Mutating a nanobody against a Solirubrobacterales SRPBCC family protein

The target was an SRPBCC family protein from Solirubrobacterales: MGRVRAEVEVAALASVVEELWYDTSRWPTFVDGLAHVAKVEGDWPRDGRVVWDARPGGRGRVIERVVAYEARAGQTVAVEDERITGTQRLAFTPTDRGCRVRLELDYAVKDRRPLMAVVDLLFVRRPMGDALRRTLVRLRREVDAADLVL

The starting nanobody, numbered sequentially along its chain, was: QVQLVESGGGSVQAGGSLRLSCAASGNTSSIKTYGWFRQAPGKEREGVAALGTITKNAYYADSVKGRFTVSLDNAKNTVYLQMNSLKPEDTALYYCAATNKYLLRGFLRPSAYQYWGQGTQVTVSA

Structure prediction before any mutation:
């Protein structure tokens, strides 16, 4: 079992940031390693799932299935790809300057062999943490570049 | 490339209810925010309610909060404004509006919106 976490402060209210985060048509601009969204099913982001394909050499097909959703507060999804299964938690917390966006992934490596599980934990944890951080930095950039109406 | 058509206006006694509908057509998948506005004779157009299309977060003017509810039916591309406990001061021409921009603020400002309907009249008798 591994855990990775990333966070960023964004100069916008959670209600604004979550509209962008849940807009899967915009995911190619900020989700790290994503080539394209293959399918959106159900009443996303309240329930259902998103299936997306990573760029070649990456995670393969990624499935995000909604476990929990609360408006302006975040979402929990079950995540599965070629190498891992896990639970990803998105949280928005109000701040004086906007909101803090946190991503947390708890995961298990699918290869259950004892030594390979330890090795995969080490080689999966750092790259996955970096991917979450890059995604959040790009999300902040998208918010900073969004058309603002005062 | 978006057209908005309001319906459901009419006359009602104070304390009554009405539900306005706004049917959107054209490139509706690009719409990020819908808004409801109103204009009474001799007054400036003012924002009433707004709704984000992805999460359906709603925003209301203080004067209607608790009485009005905005909602969206994605399957029909139709936005509703449920107006309860109506007062004579709610009498106005009501407009549906939409924008394809993410709004950080100004959800109730007319200048934030790109597309507008023709309006539907709501009259509330004392």
């Amino acid at each position: 079992m591994g855990r990775v976490r990333a966070e960023v402060e964004v100069a916008a209210l959670a209600s604004v940031v979550e509209e962008l985060w849940y807009d899967t048509s915009r995911w190619p601009t900020f989700v790290d390693g994503l080539a394209h969204v293959a399918k959106v099913e159900g009443d996303w982001p309240r329930d259902g799932r998103v299936v997306w394909d990573a760029r070649p050499g990456g995670r393969g097909r990624v499935i995000e299935r909604v476990v929990a959703y609360e408006a302006r507060a975040g979402q929990t999804v079950a995540v599965e790809d070629e190498r891992i299964t896990g639970t990803q938690r998105l949280a928005f917390t109000p701040t004086d300057r906007g909101c803090r966006v946190r991503l947390e992934l708890d995961y298990a490596v699918k290869d259950r062999r004892p030594l390979m599980a330890v090795v995969d934990l080490l080689f999966v944890r750092r790259p996955m943490g970096d991917a979450l951080r890059r995604t959040l930095v790009r999300l902040r950039r998208e918010v900073d570049a969004a058309d603002l109406v005062l | 490339q978006v057209q908005l058509v309001e319906s459901g206006g009419g006359s009602v006694q104070a304390g009554g209810s009405l539900r306005l509908s706004c049917a959107a057509s054209g490139n509706t998948s690009s719409i990020k925010t819908y808004g409801w506005f109103r204009q009474a004779p001799g007054k400036e157009r003012e924002g009433v309610a707004a709704l984000g299309t992805i999460t359906k977060n709603a925003y209301y003017a203080d004067s209607v909060k608790g009485r009005f509810t905005v909602s969206l039916d994605n399957a029909k591309n139709t936005v509703y404004l449920q107006m309860n406990s109506l007062k004579p001061e709610d009498t106005a021409l009501y407009y549906c509006a939409a924008t394809n921009k993410y709004l950080l603020r100004g959800f109730l400002r007319p200048s934030a919106y790109q597309y507008w309907g023709q309006g539907t009249q709501v009259t509330v008798s004392a």

All structures and binding outcomes here were computed, with no affinity measurements behind them.

The first mutant was Thr53Ser/Lys56Ala/Phe107Asp/Ala112Val. Thr53 and Phe107 had grazed the target's Glu19 and Val16, Lys56 had sat near its like-charged Arg46, and Ala112 had rested on its Val149. Predicted binding was much weaker. No reliable pose emerged, so the cause was unclear, though aspartate may have been a poor neighbor for nonpolar Val16.

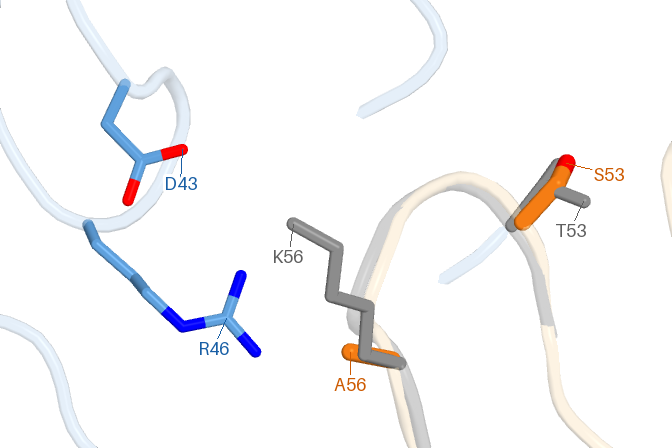
Lys56Ala and Thr53Ser overlaid on the parent pose, with old side chains gray, new ones orange, and target Asp43 and Arg46 blue. These views use one predicted model apiece and draw its polar contacts as dashes; the discussion ignores those that don't recur across predictions.

In Thr55Arg/Tyr59Phe/Lys101Tyr/Leu104Ser, the original Thr55 had nestled among target Glu18, Glu19 and Tyr22, hydrogen bonding to Glu19. Tyr59 had bonded to target Ser15, Lys101 had paired with Asp147, and Leu104 had touched Val16 and Leu148. By the model, this mutant was far less likely to bind. It could not be placed confidently, and no single mutation could be blamed.

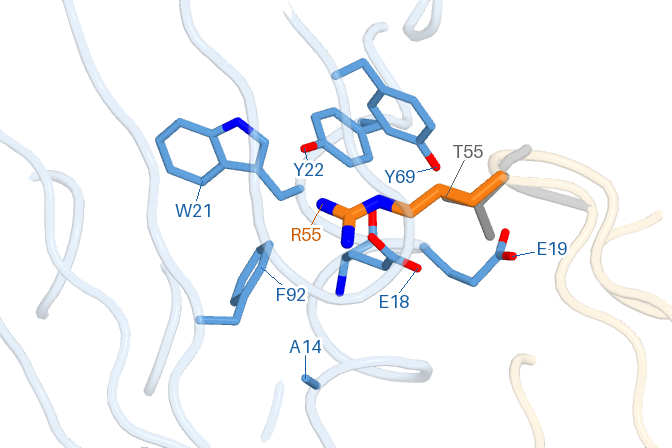
Thr55Arg on the parent pose, near target Glu18, Glu19 and Tyr22.

Thr55Asp changed only that threonine, whose backbone also bonded to target Glu19 and Arg46. It was predicted to weaken binding greatly. The model found no convincing pose, plausibly because two target glutamates repelled the new carboxylate.

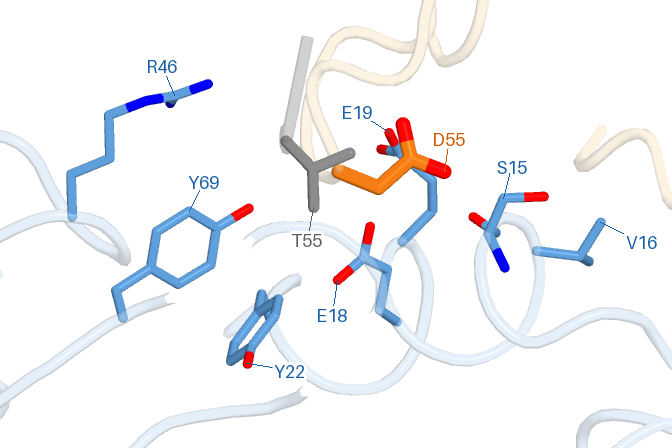
Thr55Asp on the parent pose, among target Glu18, Glu19, Tyr22 and Arg46.

Thr53Ile/Thr55Glu/Gly106Leu/Ala112Pro replaced both threonines beside target Glu19 and two CDR3 residues beside target Val149. Expected affinity fell sharply. With no dependable pose, charge repulsion at position 55 was only one suspect, alongside an altered CDR3 shape.

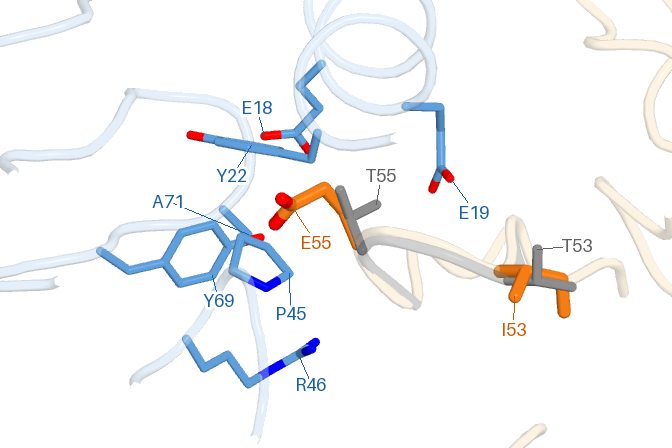
Thr55Glu and Thr53Ile on the parent pose, near target Glu18, Glu19 and Tyr22.

Asn57His replaced a CDR2 residue that hydrogen bonded to target Glu18. Predicted binding was about the same, and the parent sequence was kept. Histidine instead bonded to and leaned against target Arg72, apparently an even trade, while binder Arg109 lost its packing against target Leu150.

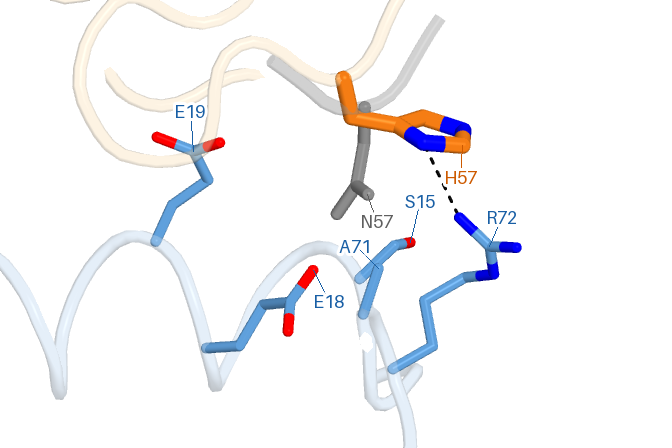
Asn57His with target Glu18 and Arg72.

Tyr102Phe removed the hydroxyl that bonded to target Asp23 from a CDR3 ring lying against target Glu19 and Leu20. Predicted binding was stronger, and this became the parent sequence. The ring kept its packing, while binder Lys32 gained a hydrogen bond to target Ser25 and binder Asn57 gained one to the backbone of target Ser15. Binder Lys101 and Leu104 let go of target Asp147 and Leu148. The benefit may have come from this wider resettling of the loops.

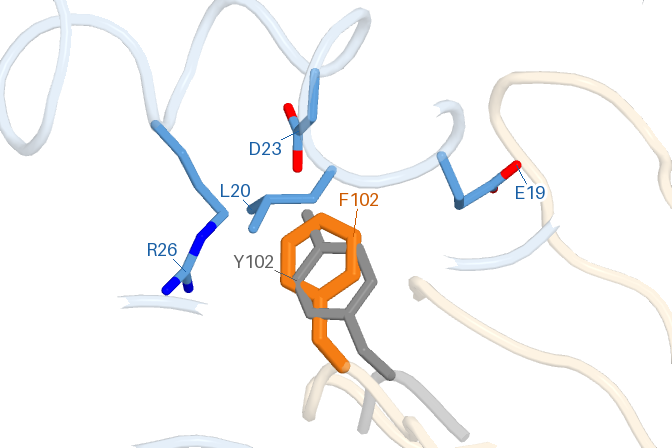
Tyr102Phe with target Glu19, Leu20 and Asp23.

Next came Leu103Met/Leu104Glu/Arg105Met/Ser111Leu. In the new parent sequence, Leu103 brushed the target's Val16, Leu104 lay against its Val143, Ala146 and Asp147, Arg105 formed a salt bridge with that aspartate, and Ser111 had no steady partner. The set was expected to reduce affinity greatly. No pose was trustworthy, but adding an acid and removing a base beside Asp147 may have been costly.

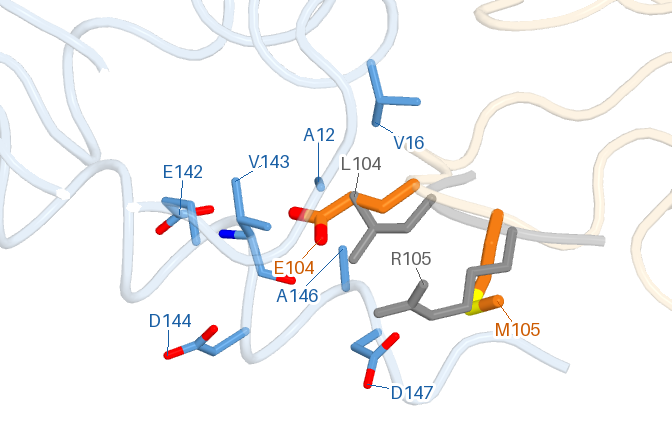
Leu104Glu and Arg105Met on the parent pose, near target Val143, Ala146 and Asp147.

Gly52Met/Ile54Thr/Leu103Phe/Arg105Lys changed two of those CDR3 residues, plus Gly52, which skimmed the target's Glu19, and Ile54, which covered its Glu19, Tyr22 and Asp23. Modelled binding was much weaker. Met52 and Phe103 reached target Glu19 and Val149, but Thr54 no longer packed against Glu19 and Lys105 did not keep the salt bridge. Binder Lys32, Thr53 and Asn57 each lost a hydrogen bond, so the losses probably outweighed the new packing.

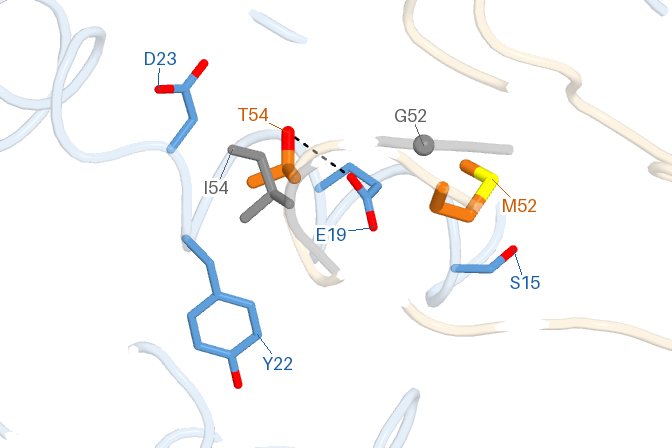
Ile54Thr and Gly52Met with target Glu19, Tyr22 and Asp23.

Arg109Pro altered a CDR3 residue in only glancing contact with target Leu150. The model judged it much less likely to bind and gave no firm pose. That faint contact did not explain the result, though proline may have distorted the loop.

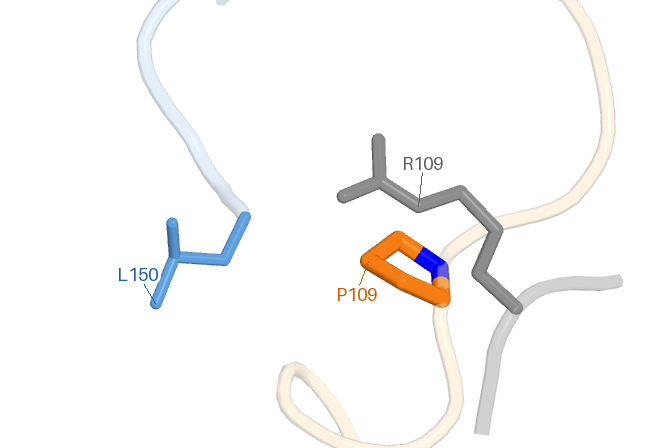
Arg109Pro on the parent pose, beside target Leu150.

Gly52Phe put a ring where glycine had only skimmed target Glu19. It was predicted to weaken binding. Phe52 pressed against Glu19, but binder Thr53 lost its backbone hydrogen bond to that glutamate and Ile54 lost its packing there, suggesting that bulk displaced the neighboring CDR2 residues.

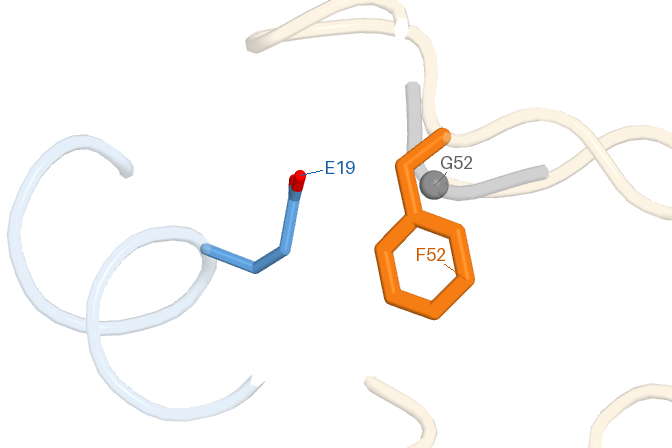
Gly52Phe beside target Glu19.

Thr55Asp was then tried in the Phe102 background, where threonine still sat among target Glu18, Glu19 and Tyr22. Predicted binding was far weaker. Again no credible pose formed, consistent with this acidic patch rejecting another negative charge.

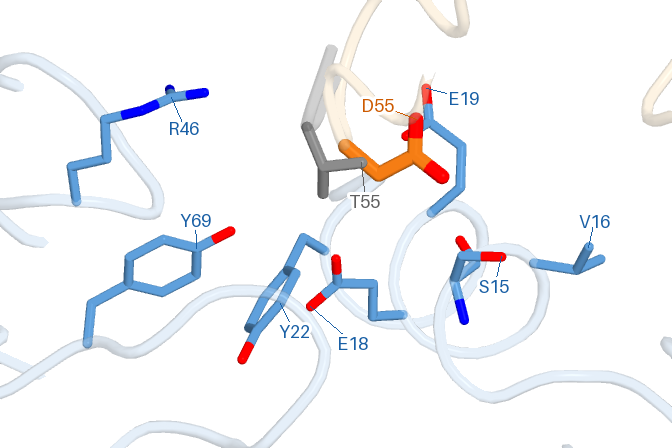
Thr55Asp on the parent pose, with target Glu18, Glu19 and Tyr22.

Asn57Asp swapped an acid for the amide that bonded to target Ser15, Glu18 and Arg72. Expected affinity dropped. Asp57 made a salt bridge with target Arg46, bonded to Tyr69 and touched Ala71, but it also sat near Glu18, and binder Lys32, Thr53 and Tyr59 lost hydrogen bonds. Since histidine had been tolerated, the negative charge was the likely problem.

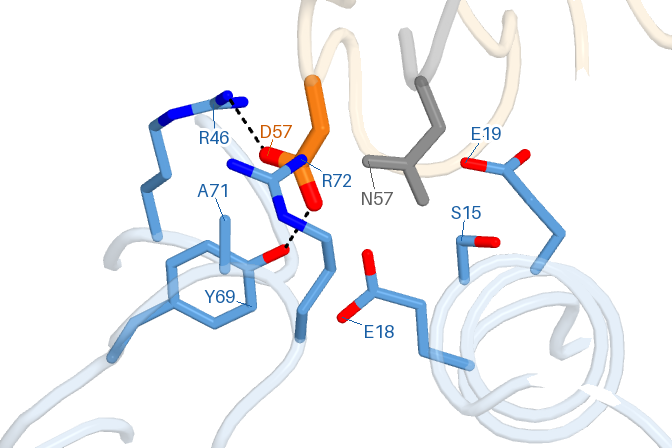
Asn57Asp with target Glu18, Arg46, Tyr69 and Ala71.

Ile54Thr/Thr55Tyr/Tyr59Asp/Phe107Val changed the CDR2 pair lying against target Glu19 and Tyr22, along with the aromatic residues touching target Ser15 and Val16. This combination was predicted to weaken binding severely. Its placement was uncertain, and crowding at position 55 was just one possible cause.

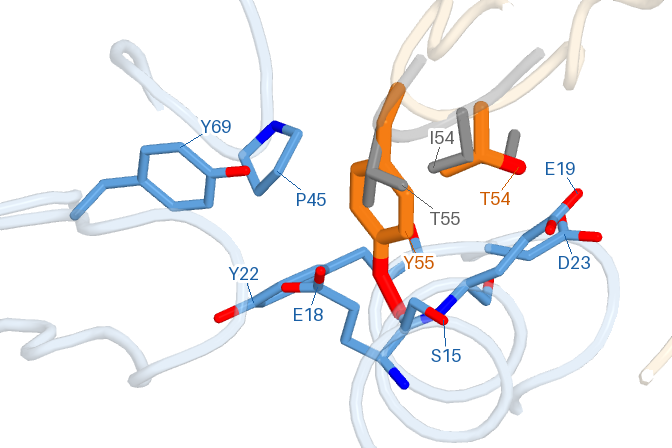
Thr55Tyr and Ile54Thr with target Glu18, Glu19, Tyr22 and Asp23.

Tyr59Gly removed a CDR2 side chain that hydrogen bonded to target Ser15. By the model, binding became far less likely, with no settled pose. Besides losing that bond, glycine may have loosened the local backbone.

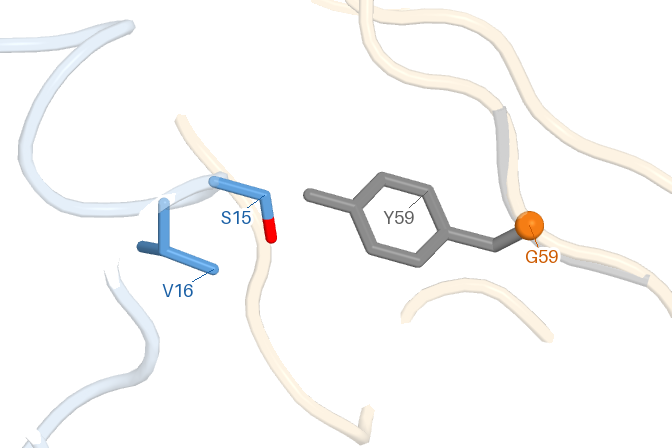
Tyr59Gly on the parent pose, near target Ser15 and Val16.

Arg109Glu reversed the charge of the residue grazing target Leu150. Predicted binding was much weaker, and no reliable pose emerged. Taken with the proline result, this suggested that arginine itself mattered, perhaps by supporting CDR3 or complementing the acidic site, though the contacts did not show how.

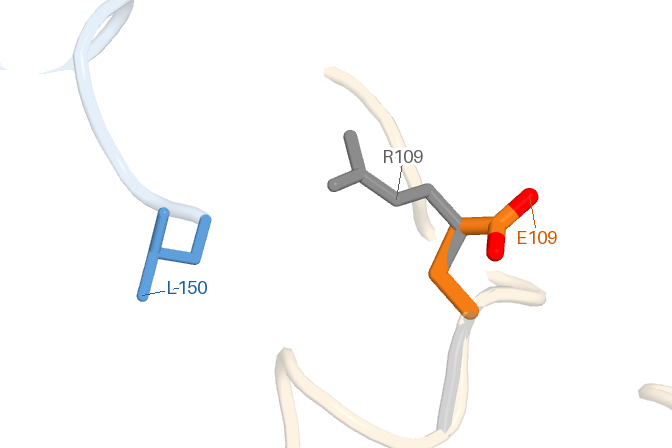
Arg109Glu on the parent pose, beside target Leu150.

In Lys32Arg/Phe102Tyr/Leu104Ser/Arg105Leu, the outgoing Lys32 of CDR1 had engaged the target's Asp23 and Ser25, and Phe102 its Glu19 and Leu20. Leu104 had rested on target Val143, Ala146 and Asp147, and Arg105 had paired with Asp147. The set was expected to enhance affinity and became the parent sequence. Arg32 kept lysine's contacts, while the restored Tyr102 regained its bond to target Asp23 and also reached Leu148. Ser104 touched target Val149 and bonded to the backbone of Leu150, and Leu105 met target Leu13. Binder Asn57 exchanged target Ser15 for Arg46 and Tyr69. CDR3 may have fitted the target's C-terminal tail better, but no mutation could be credited alone.

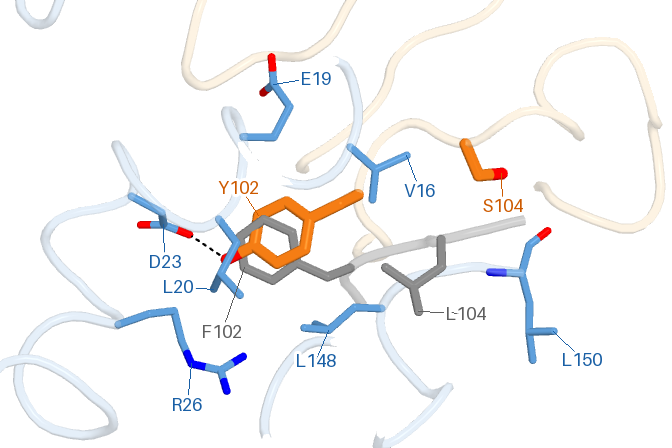
Phe102Tyr and Leu104Ser with target Glu19, Leu20, Asp23, Leu148 and Leu150.

Thr55Leu put a nonpolar side chain in place of the threonine bonded to target Glu19. Predicted binding was weaker. Leucine kept the packing and added target Pro45, but lost the hydrogen bonds to Glu19, and binder Ile54 and Asn57 lost bonds too. The small hydroxyl-bearing side chain probably helped organize this network, although leucine cost less than aspartate had in earlier backgrounds.

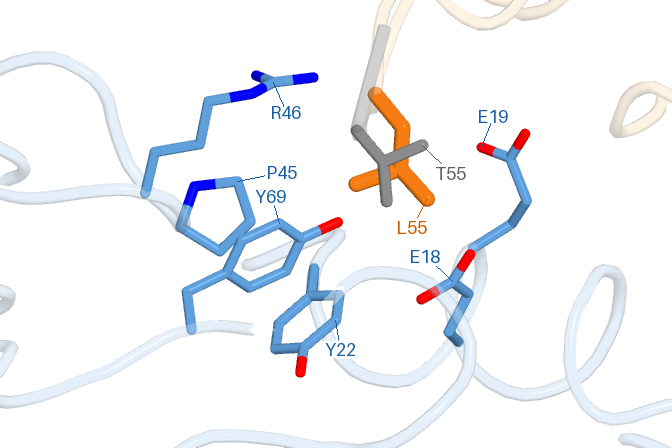
Thr55Leu with target Glu18, Glu19, Tyr22 and Pro45.

Asn100Ala/Ser104Leu/Leu105Arg/Arg109Lys reverted the pair touching target Val149, Leu150 and Leu13, and changed two residues without steady target contacts. It was expected to reduce affinity greatly. The pose shifted, leaving Leu104 against target Val16, Ala146 and Leu148, and Arg105 against Leu150, while binder Asn57 lost its bonds to target Arg46 and Tyr69. This fitted a role for Ser104 and Leu105, but the other mutations, especially at the sensitive position 109, could also have been responsible.

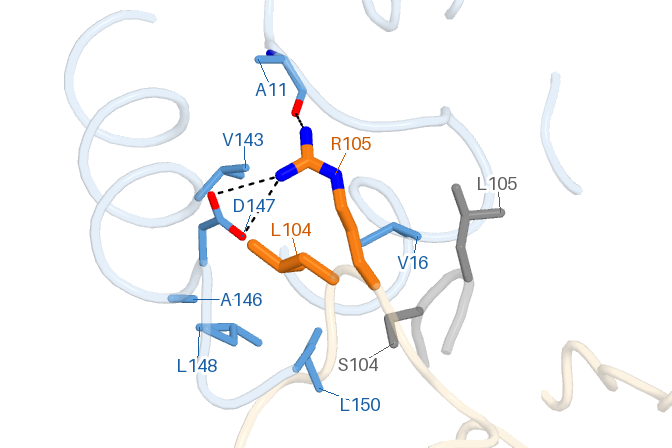
Ser104Leu and Leu105Arg with target Val16, Ala146, Leu148 and Leu150.

The best design overall carried Lys32Arg/Leu104Ser/Arg105Leu, with position 102 back at its original tyrosine. Its interface was modelled confidently, and its predicted binding was much stronger than that of the starting nanobody.

Its sequence was: QVQLVESGGGSVQAGGSLRLSCAASGNTSSIRTYGWFRQAPGKEREGVAALGTITKNAYYADSVKGRFTVSLDNAKNTVYLQMNSLKPEDTALYYCAATNKYLSLGFLRPSAYQYWGQGTQVTVSA

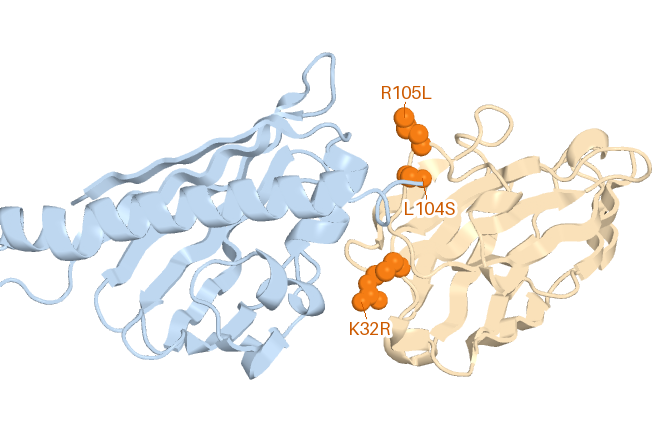
The whole final complex, with the target pale blue, the binder pale orange, and side chains that differ from the start as orange spheres.

The predictions favored a binder whose CDR2 gripped the target's acidic helix around Glu18, Glu19 and Tyr22. In the binder, that meant a tiny Gly52, a nonpolar Ile54, a small hydrogen-bonding Thr55, an uncharged polar residue at 57 and tyrosine at 59. A basic residue at 32 paired with target Asp23, and an aromatic ring at 102 covered target Glu19 and Leu20. In CDR3, the favored combination set a small polar Ser104 against the target's tail and a nonpolar Leu105 against its Leu13. The predictions argued against bulk at binder position 52, acids at 55 or 57, stripping the side chain from 59, and replacing Arg109, however little it appeared to touch the target.